The target is a YopX protein domain-containing protein from a Cyclobacteriaceae bacterium.

Target sequence: MTRIFKFKAWDITNKQLKRLGAVTLTKGELKLENHIILQFTGYVDKFGQEIYEDDILLSKGEERSRVVWSEEHNSWRLEQNGELVTLTQVFTQTTMRLCNFYEQDI

Starting minibinder: MKMEYDIKGDVITVTLYDDDGNYVSAILEKLDDEDFILTINESDGDDLFSDDDVNDVIQMAFDLMYEKGYILVKEKGKNKLKPISEVLN

Here is the predicted structure of the unmutated complex.
């Protein structure tokens, strides 16, 4: 299994998604001041759109879910109605990526 | 497009070239046991490389750092580059 490390950065000041630029990893942590680092999950939606951390997915029945990292399960999960469910490629290929969680504040 | 890399001590350089000789590079340097710098350099110009192109050089830089004993992991929601010995034991 190939480990995929792709990132976007949410610029908190300018309220936009940007590609990752230069960054110092202090104590190993990949972070950028005034930005939120968002990781690619390795999954795509039904249109082939890449699904990133904190993306909002629309499923059949008009249900919306947020893609989150679960520390307990050491895996990506969908947050739906206060519940965490396993994220799978089979499921995400039935969904449509709407936006990222942080884009909703615009 | 052609991807090349170079490893000199604690410095990993990954460069992607287009057909016209323009480039984008990811330079990943280990400063000490816990601190690193990732630098992105590219040719002057507008829209020469896509976000995927930039992520490809970043991906390779971290893959090569893994071969040098450091793994990028997700820990409490944060992406951290750590010695493999601290993760796989």
């Amino acid at each position: 299994m190939t480990r995929i490390f792709k990132f976007k950065a949410w610029d908190i000041t300018n309220k936009q998604l940007k590609r990752l630029g230069a960054v110092t990893l202090t104590k190993g942590e990949l972070k950028l001041e005034n930005h939120i680092i968002l990781q690619f999950t390795g999954y795509v939606d039904k249109f082939g759109q890449e699904i990133y951390e904190d993306d909002i997915l629309l499923s059949k029945g008009e249900e919306r879910s947020r893609v989150v990292w679960s520390e307990e399960h050491n895996s990506w999960r969908l947050e739906q109605n206060g519940e965490l469910v396993t994220l799978t490629q089979v499921f995400t290929q039935t969904t449509m990526r709407l936006c990222n969680f942080y884009e909703q504040d615009i | 497009m052609k991807m090349e890399y170079d490893i000199k001590g604690d410095v990993i350089t990954v460069t992607l070239y287009d057909d016209d000789g323009n480039y984008v590079s990811a330079i990943l340097e280990k400063l000490d046991d816990e601190d690193f710098i990732l630098t992105i350099n590219e040719s002057d110009g507008d829209d020469l490389f896509s976000d995927d192109d930039v992520n490809d050089v970043i991906q390779m830089a971290f893959d090569l750092m893994y071969e040098k004993g450091y793994i990028l992991v997700k820990e409490k929601g944060k992406n951290k580059l750590k010695p493999i010995s601290e993760v796989l034991n």

All structures and binding effects here are model predictions, so experiments could show something different.

## Alanine at 38

Alanine in place of the binder's Leu38 is predicted to diminish binding. In the parent (the best design so far), this strand 4 residue pairs its backbone with target Val23 and also packs against it. The variant has no reliable modelled placement. Alanine can still form backbone hydrogen bonds, so the likely cost is lost hydrophobic bulk. Leucine stays.

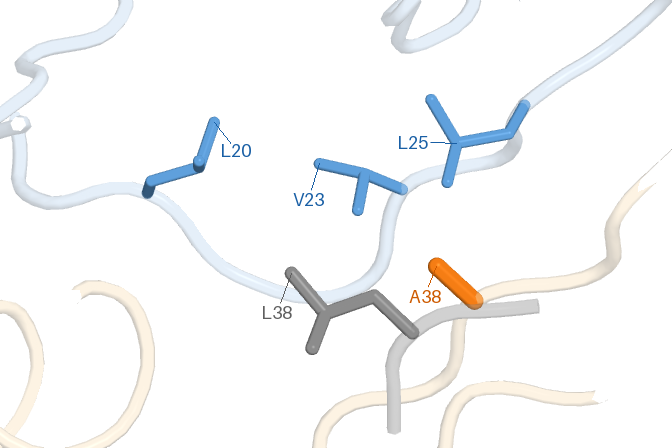
Alanine (orange) in place of binder Leu38 (gray), with target Leu20, Val23 and Leu25 in blue. Dashes in these pictures mark polar contacts in a single prediction; the text goes by what most predictions agree on, which may be fewer bonds.

## Aspartate at 59

With aspartate in place of Gln59, in the binder's helix, predicted binding is about the same. Glutamine hydrogen-bonds to the backbone of target Arg3 and Phe5 and lies against Ile4 and Phe5. The shorter aspartate keeps everything except the bond to Arg3, which suggests that bond is dispensable. The change is not carried forward.

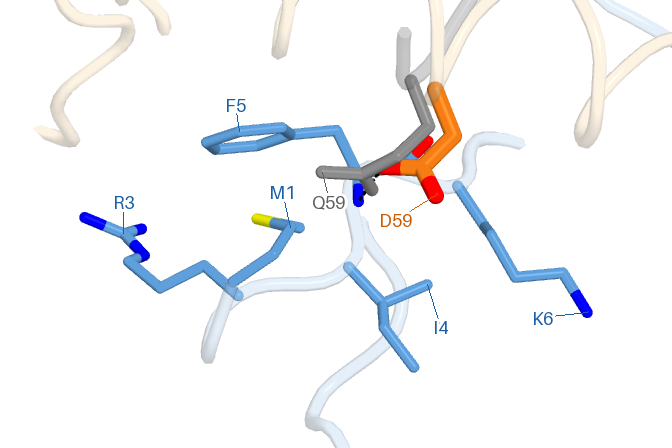
Aspartate in place of binder Gln59, with target Arg3, Ile4, Phe5 and Lys6.

## Aspartate at 78

Putting aspartate in place of Lys78, on binder strand 6, is predicted to diminish binding. The lysine rests against target Glu29, whereas the variant cannot be positioned with confidence. Repulsion is a plausible cause, since the change would put a negative charge beside that glutamate. The parent keeps its lysine.

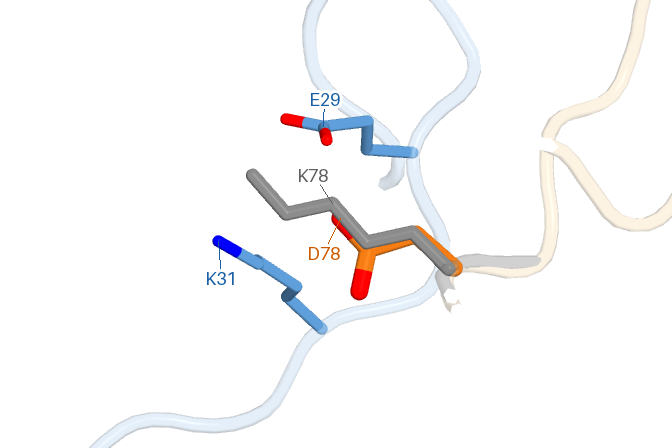
Aspartate in place of binder Lys78, with target Glu29 and Lys31.

## Leucine at 55

Leucine in place of Asn55, in the binder's helix, is predicted to diminish binding sharply. Asparagine sits against target Lys6 and hydrogen-bonds to the backbone of Phe7. No dependable complex emerges for the variant, so its contacts are unknown. A bulkier, nonpolar side chain may fit poorly against this stretch of polar backbone. The variant is dropped.

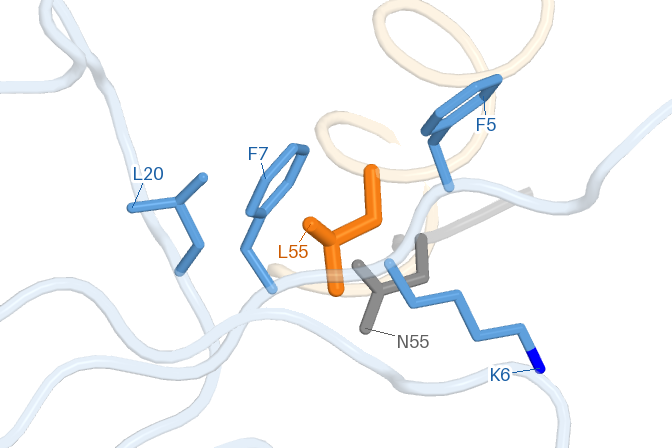
Leucine in place of binder Asn55, with target Phe5, Lys6, Phe7 and Leu20.

## Aspartate at 34

Aspartate in place of Glu34, in a binder loop, leaves predicted binding essentially unchanged. Glutamate makes a salt bridge with target Lys27 and backbone hydrogen bonds with Lys27 and Gly28. Aspartate retains only the link to Gly28, so this position's contacts with Lys27 appear to contribute little. The parent stands.

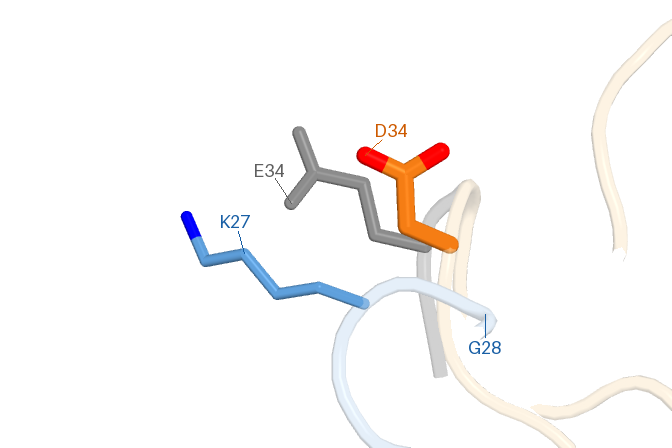
Aspartate in place of binder Glu34, with target Lys27 and Gly28.

## Methionine at 72

Methionine in place of Leu72, on binder strand 5, is predicted to boost binding greatly. Leucine packs against target Phe5 and Phe7, and its backbone hydrogen-bonds to Arg3. Methionine gives up that bond, keeps both aromatic rings and also reaches target Leu30. Its longer, flexible, unbranched side chain probably fits this hydrophobic patch better.

Elsewhere, the backbone of binder Gly77 gains a hydrogen bond to target Glu71. The binder loses the salt bridge from Asp52 to target Lys6, along with hydrogen bonds from the Phe49 backbone to target Arg19 and from Asn55 to the target's Phe7 backbone. The new fit apparently outweighs those polar losses. This variant becomes the parent.

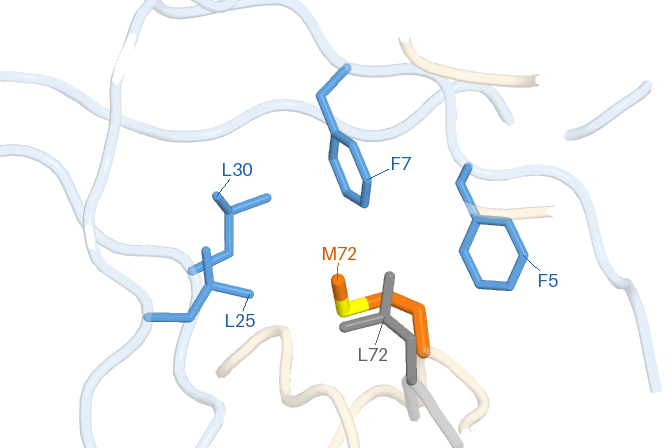
Methionine in place of binder Leu72, with target Phe5, Phe7, Leu25 and Leu30.

## Alanine at 79

With alanine in place of Asn79, on binder strand 6, predicted binding stays level with the Met72 parent. Asparagine contacts target Phe7 and pairs its backbone with Leu30. Alanine instead lies against target Phe5 and Phe7, with a backbone hydrogen bond to Gln39.

The backbones of binder Phe49 and Gly77 gain bonds to target Arg19 and Gln39, respectively. Meanwhile binder Phe36 loses its packing with target Gly28, as do binder Gln59 and Phe62 with target Phe5. Gains and losses seem to cancel, and Asn79 remains.

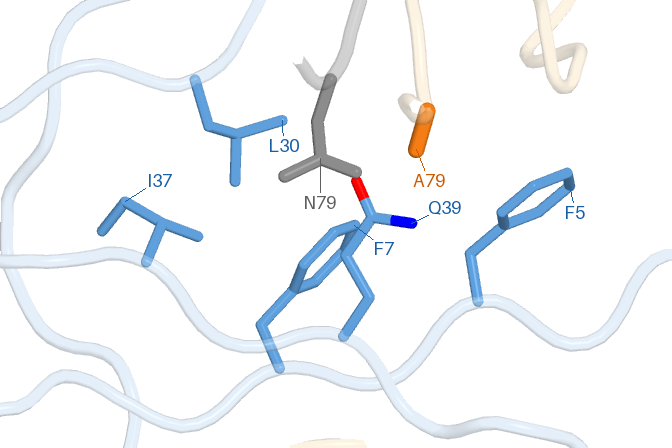
Alanine in place of binder Asn79, with target Phe5, Phe7, Leu30 and Gln39.

## Glutamate at 6

Glutamate in place of Asp6, on binder strand 1, makes no appreciable difference to predicted binding. Neither residue has a persistent contact with the target, and the charge is conserved, so there is little reason to expect an effect. The change is set aside.

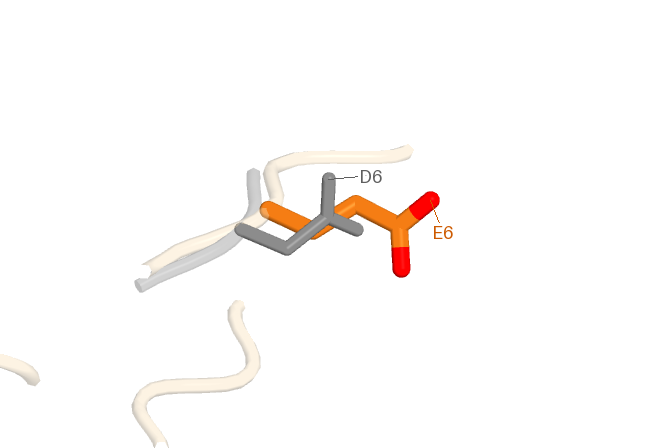
Glutamate in place of binder Asp6, with no target residue near enough to draw.

## Phenylalanine at 66

With phenylalanine in place of Tyr66, in the binder's helix, binding is predicted to hold steady. Either ring lies against target Arg3, which suggests that the tyrosine hydroxyl adds little. Binder Lys74 stops packing against target Gln39, at no evident cost. Tyrosine is retained.

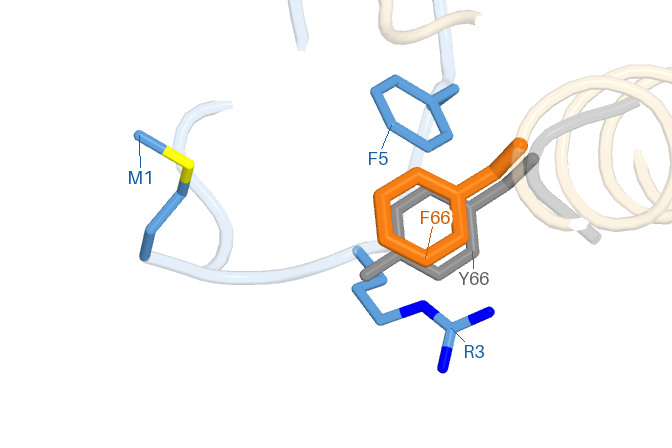
Phenylalanine in place of binder Tyr66, with target Met1, Arg3 and Phe5.

## Arginine at 35

Arginine in place of Asp35, on binder strand 4, is predicted to diminish binding. Aspartate hydrogen-bonds to the backbone of target Lys27, while arginine only grazes target Leu25. The neighbouring binder Phe36 also loses its packing with target Gly28. A short hydrogen-bond acceptor probably helps seat the strand against this target loop, a job that a long, positive donor does poorly. Asp35 stays.

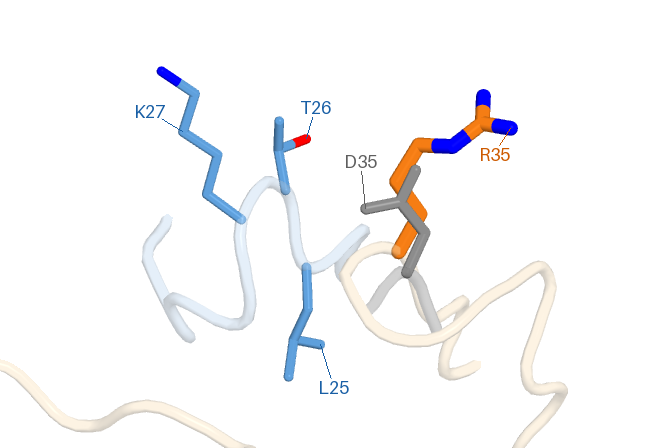
Arginine in place of binder Asp35, with target Leu25, Thr26 and Lys27.

## Histidine at 76

Histidine in place of Lys76, in a binder loop, is predicted to leave binding much as it is. Both residues hydrogen-bond to target Glu71 through their backbone, which likely explains why the side chain can be exchanged. The parent is unchanged.

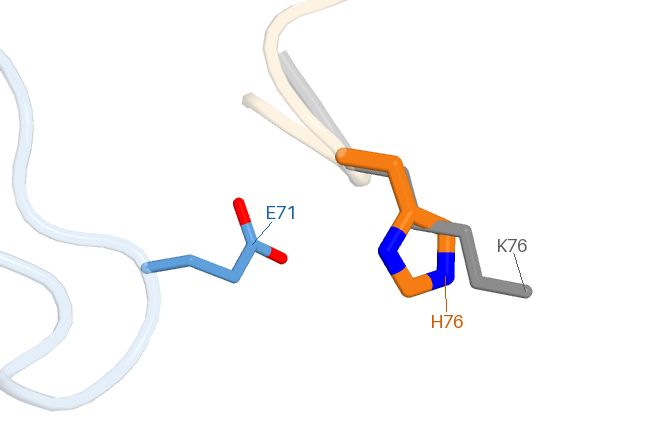
Histidine in place of binder Lys76, with target Glu71.

## Lysine at 55

Lysine in place of the binder's Asn55 is predicted to diminish binding. In the current parent, this helix residue only brushes target Lys6, Phe7, Arg19, Leu20 and Tyr52. The new side chain brings a positive charge close to target Lys8, which probably repels it.

Charge cannot explain the earlier leucine result, and the asparagine's hydrogen bond to target Phe7 is already absent here. A reading that fits both variants is that the site prefers a small, polar residue. Asparagine is kept.

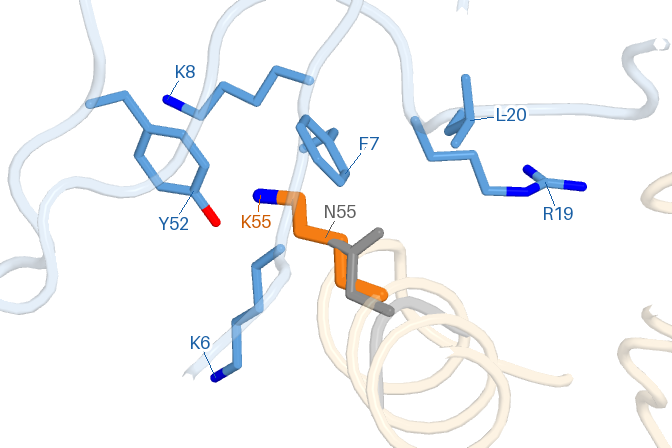
Lysine in place of binder Asn55, with target Lys6, Phe7, Lys8, Arg19, Leu20 and Tyr52.

## Arginine at 40

On binder strand 4, arginine in place of Ile40 is predicted to diminish binding. Isoleucine covers target Gly21. Arginine instead hydrogen-bonds to the backbone of target Leu20 and lies along Arg19, bringing positive charges together. Binder Glu42 loses its salt bridge to that target arginine, although the backbone of binder Phe49 gains a bond to it. The new bonds apparently cannot make up for the repulsion and lost contacts, and Ile40 remains.

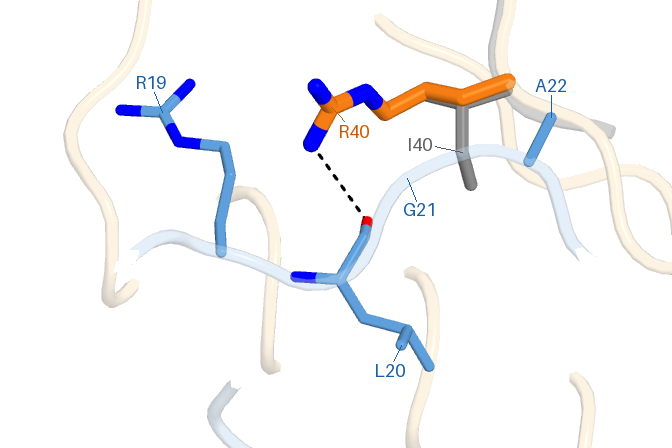
Arginine in place of binder Ile40, with target Arg19, Leu20, Gly21 and Ala22.

## Methionine at 38

Methionine in place of the binder's Leu38 is predicted to diminish binding greatly. In this parent, leucine packs against both Leu20 and Val23 of the target. Methionine preserves the packing and backbone pairing with Val23 but loses Leu20.

Binder Phe36 and Lys74 also lose packing with target Gly28 and Gln39, respectively. New contacts from binder Ile37, Phe49 and Asp52 to target Thr24, Arg19 and Lys6 do not compensate. Together with the alanine result, this suggests that leucine's size and branched shape matter, beyond hydrophobicity alone. The variant is dropped.

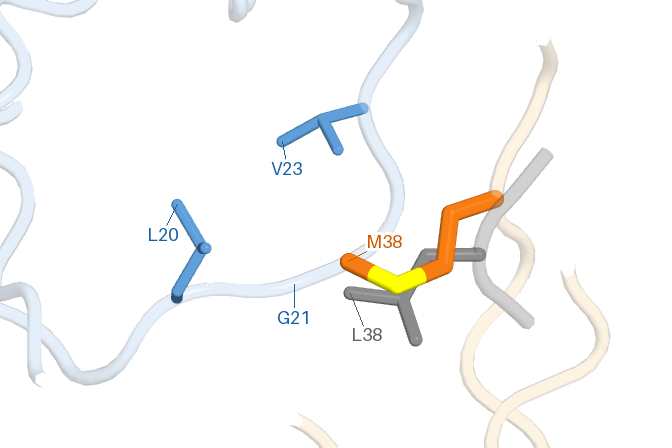
Methionine in place of binder Leu38, with target Leu20, Gly21 and Val23.

## Aspartate at 54

Aspartate in place of Val54, in the binder's helix, is predicted to diminish binding by a wide margin. Valine rests against target Arg19, and aspartate forms a salt bridge with it instead. However, binder Asp51 loses both its own salt bridge and its packing with that arginine.

Elsewhere, binder Asn55 regains its bond to the target's Phe7 backbone, and binder Lys74 loses packing with target Gln39. The likely problem is that the new salt bridge merely replaces an existing one while sacrificing nonpolar contact. Valine stays.

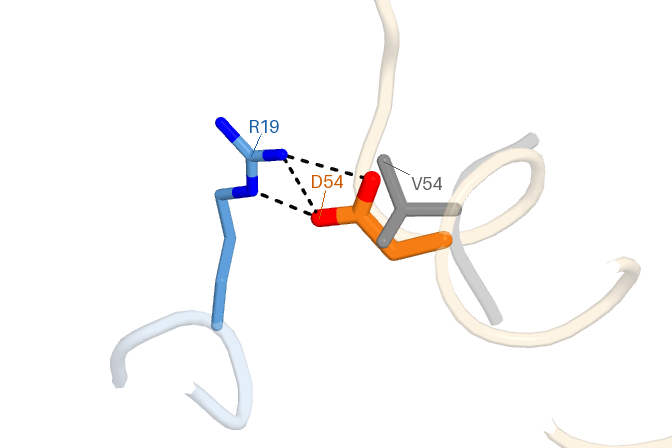
Aspartate in place of binder Val54, with target Arg19.

## Serine at 59

Serine in place of Gln59, in the binder's helix, is predicted to boost binding. Glutamine hydrogen-bonds to the backbone of target Arg3 and Phe5 and contacts Ile4, Phe5 and Lys6. Serine keeps only the bond and packing with Phe5.

The gains come further along the helix, where binder Phe62 now meets target Phe7 and Leu20, and binder Asp63 meets target Arg3. Binder Lys74 loses packing with target Gln39. A smaller side chain may let the helix settle closer while preserving the bond to Phe5. Aspartate also keeps that bond without a predicted benefit, perhaps because it is larger than serine and charged, though that comparison uses an earlier parent. Serine is carried forward.

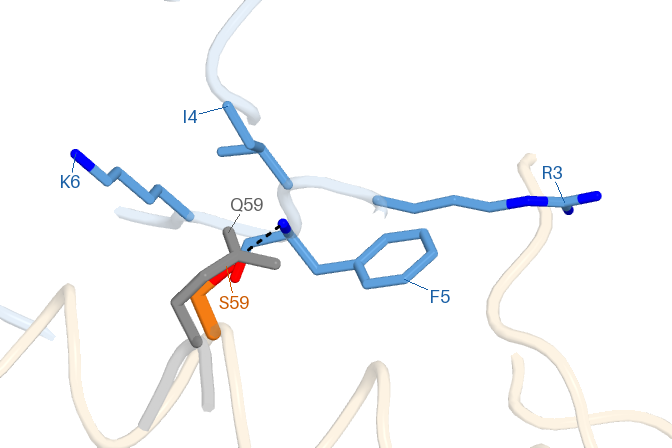
Serine in place of binder Gln59, with target Arg3, Ile4, Phe5 and Lys6.

## What the predictions favor

The best design overall has methionine in place of Leu72 and serine in place of Gln59. Together, these changes are predicted to boost binding greatly over the start, and the interface is modelled with confidence.

Final sequence: MKMEYDIKGDVITVTLYDDDGNYVSAILEKLDDEDFILTINESDGDDLFSDDDVNDVISMAFDLMYEKGYIMVKEKGKNKLKPISEVLN

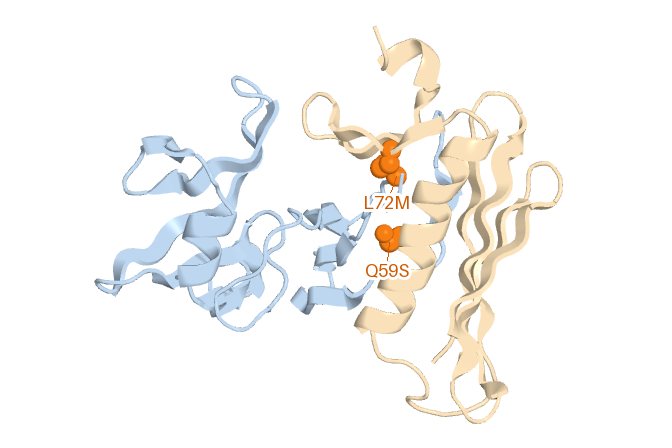
The final complex, with the target in pale blue, the binder in pale orange and the changed side chains, Ser59 and Met72, as orange spheres.

The predictions favor well-fitted hydrophobic side chains against the target's Phe5, Phe7, Leu20 and Val23. On the binder, that means flexible methionine at 72 and branched leucine at 38, with the ring of Phe62 also covering this surface. Along the helix, they favor small polar residues where the binder approaches target backbone: serine at 59 and asparagine at 55.

Backbone pairing runs from binder Glu34, Phe36, Leu38, Asn79 and Leu81 to the target stretch between Val23 and Leu30. Around it, the preferred binder residues are a short acceptor at 35, nonpolar isoleucine at 40 over target Gly21, and lysine at 78 beside target Glu29. Target Arg19 is best served by packing from binder Val54 and a salt bridge from Asp51. Binder positions 6, 34, 66, 76 and 79 tolerate the one substitution tried at each.

The predictions disfavor new like charges near target Lys8, Arg19 or Glu29, arginine at binder position 35, larger residues at 55, and a smaller or unbranched replacement at 38. They also disfavor trading the packing at 54 for a salt bridge, which shows why a new polar contact has to be weighed against whatever it displaces.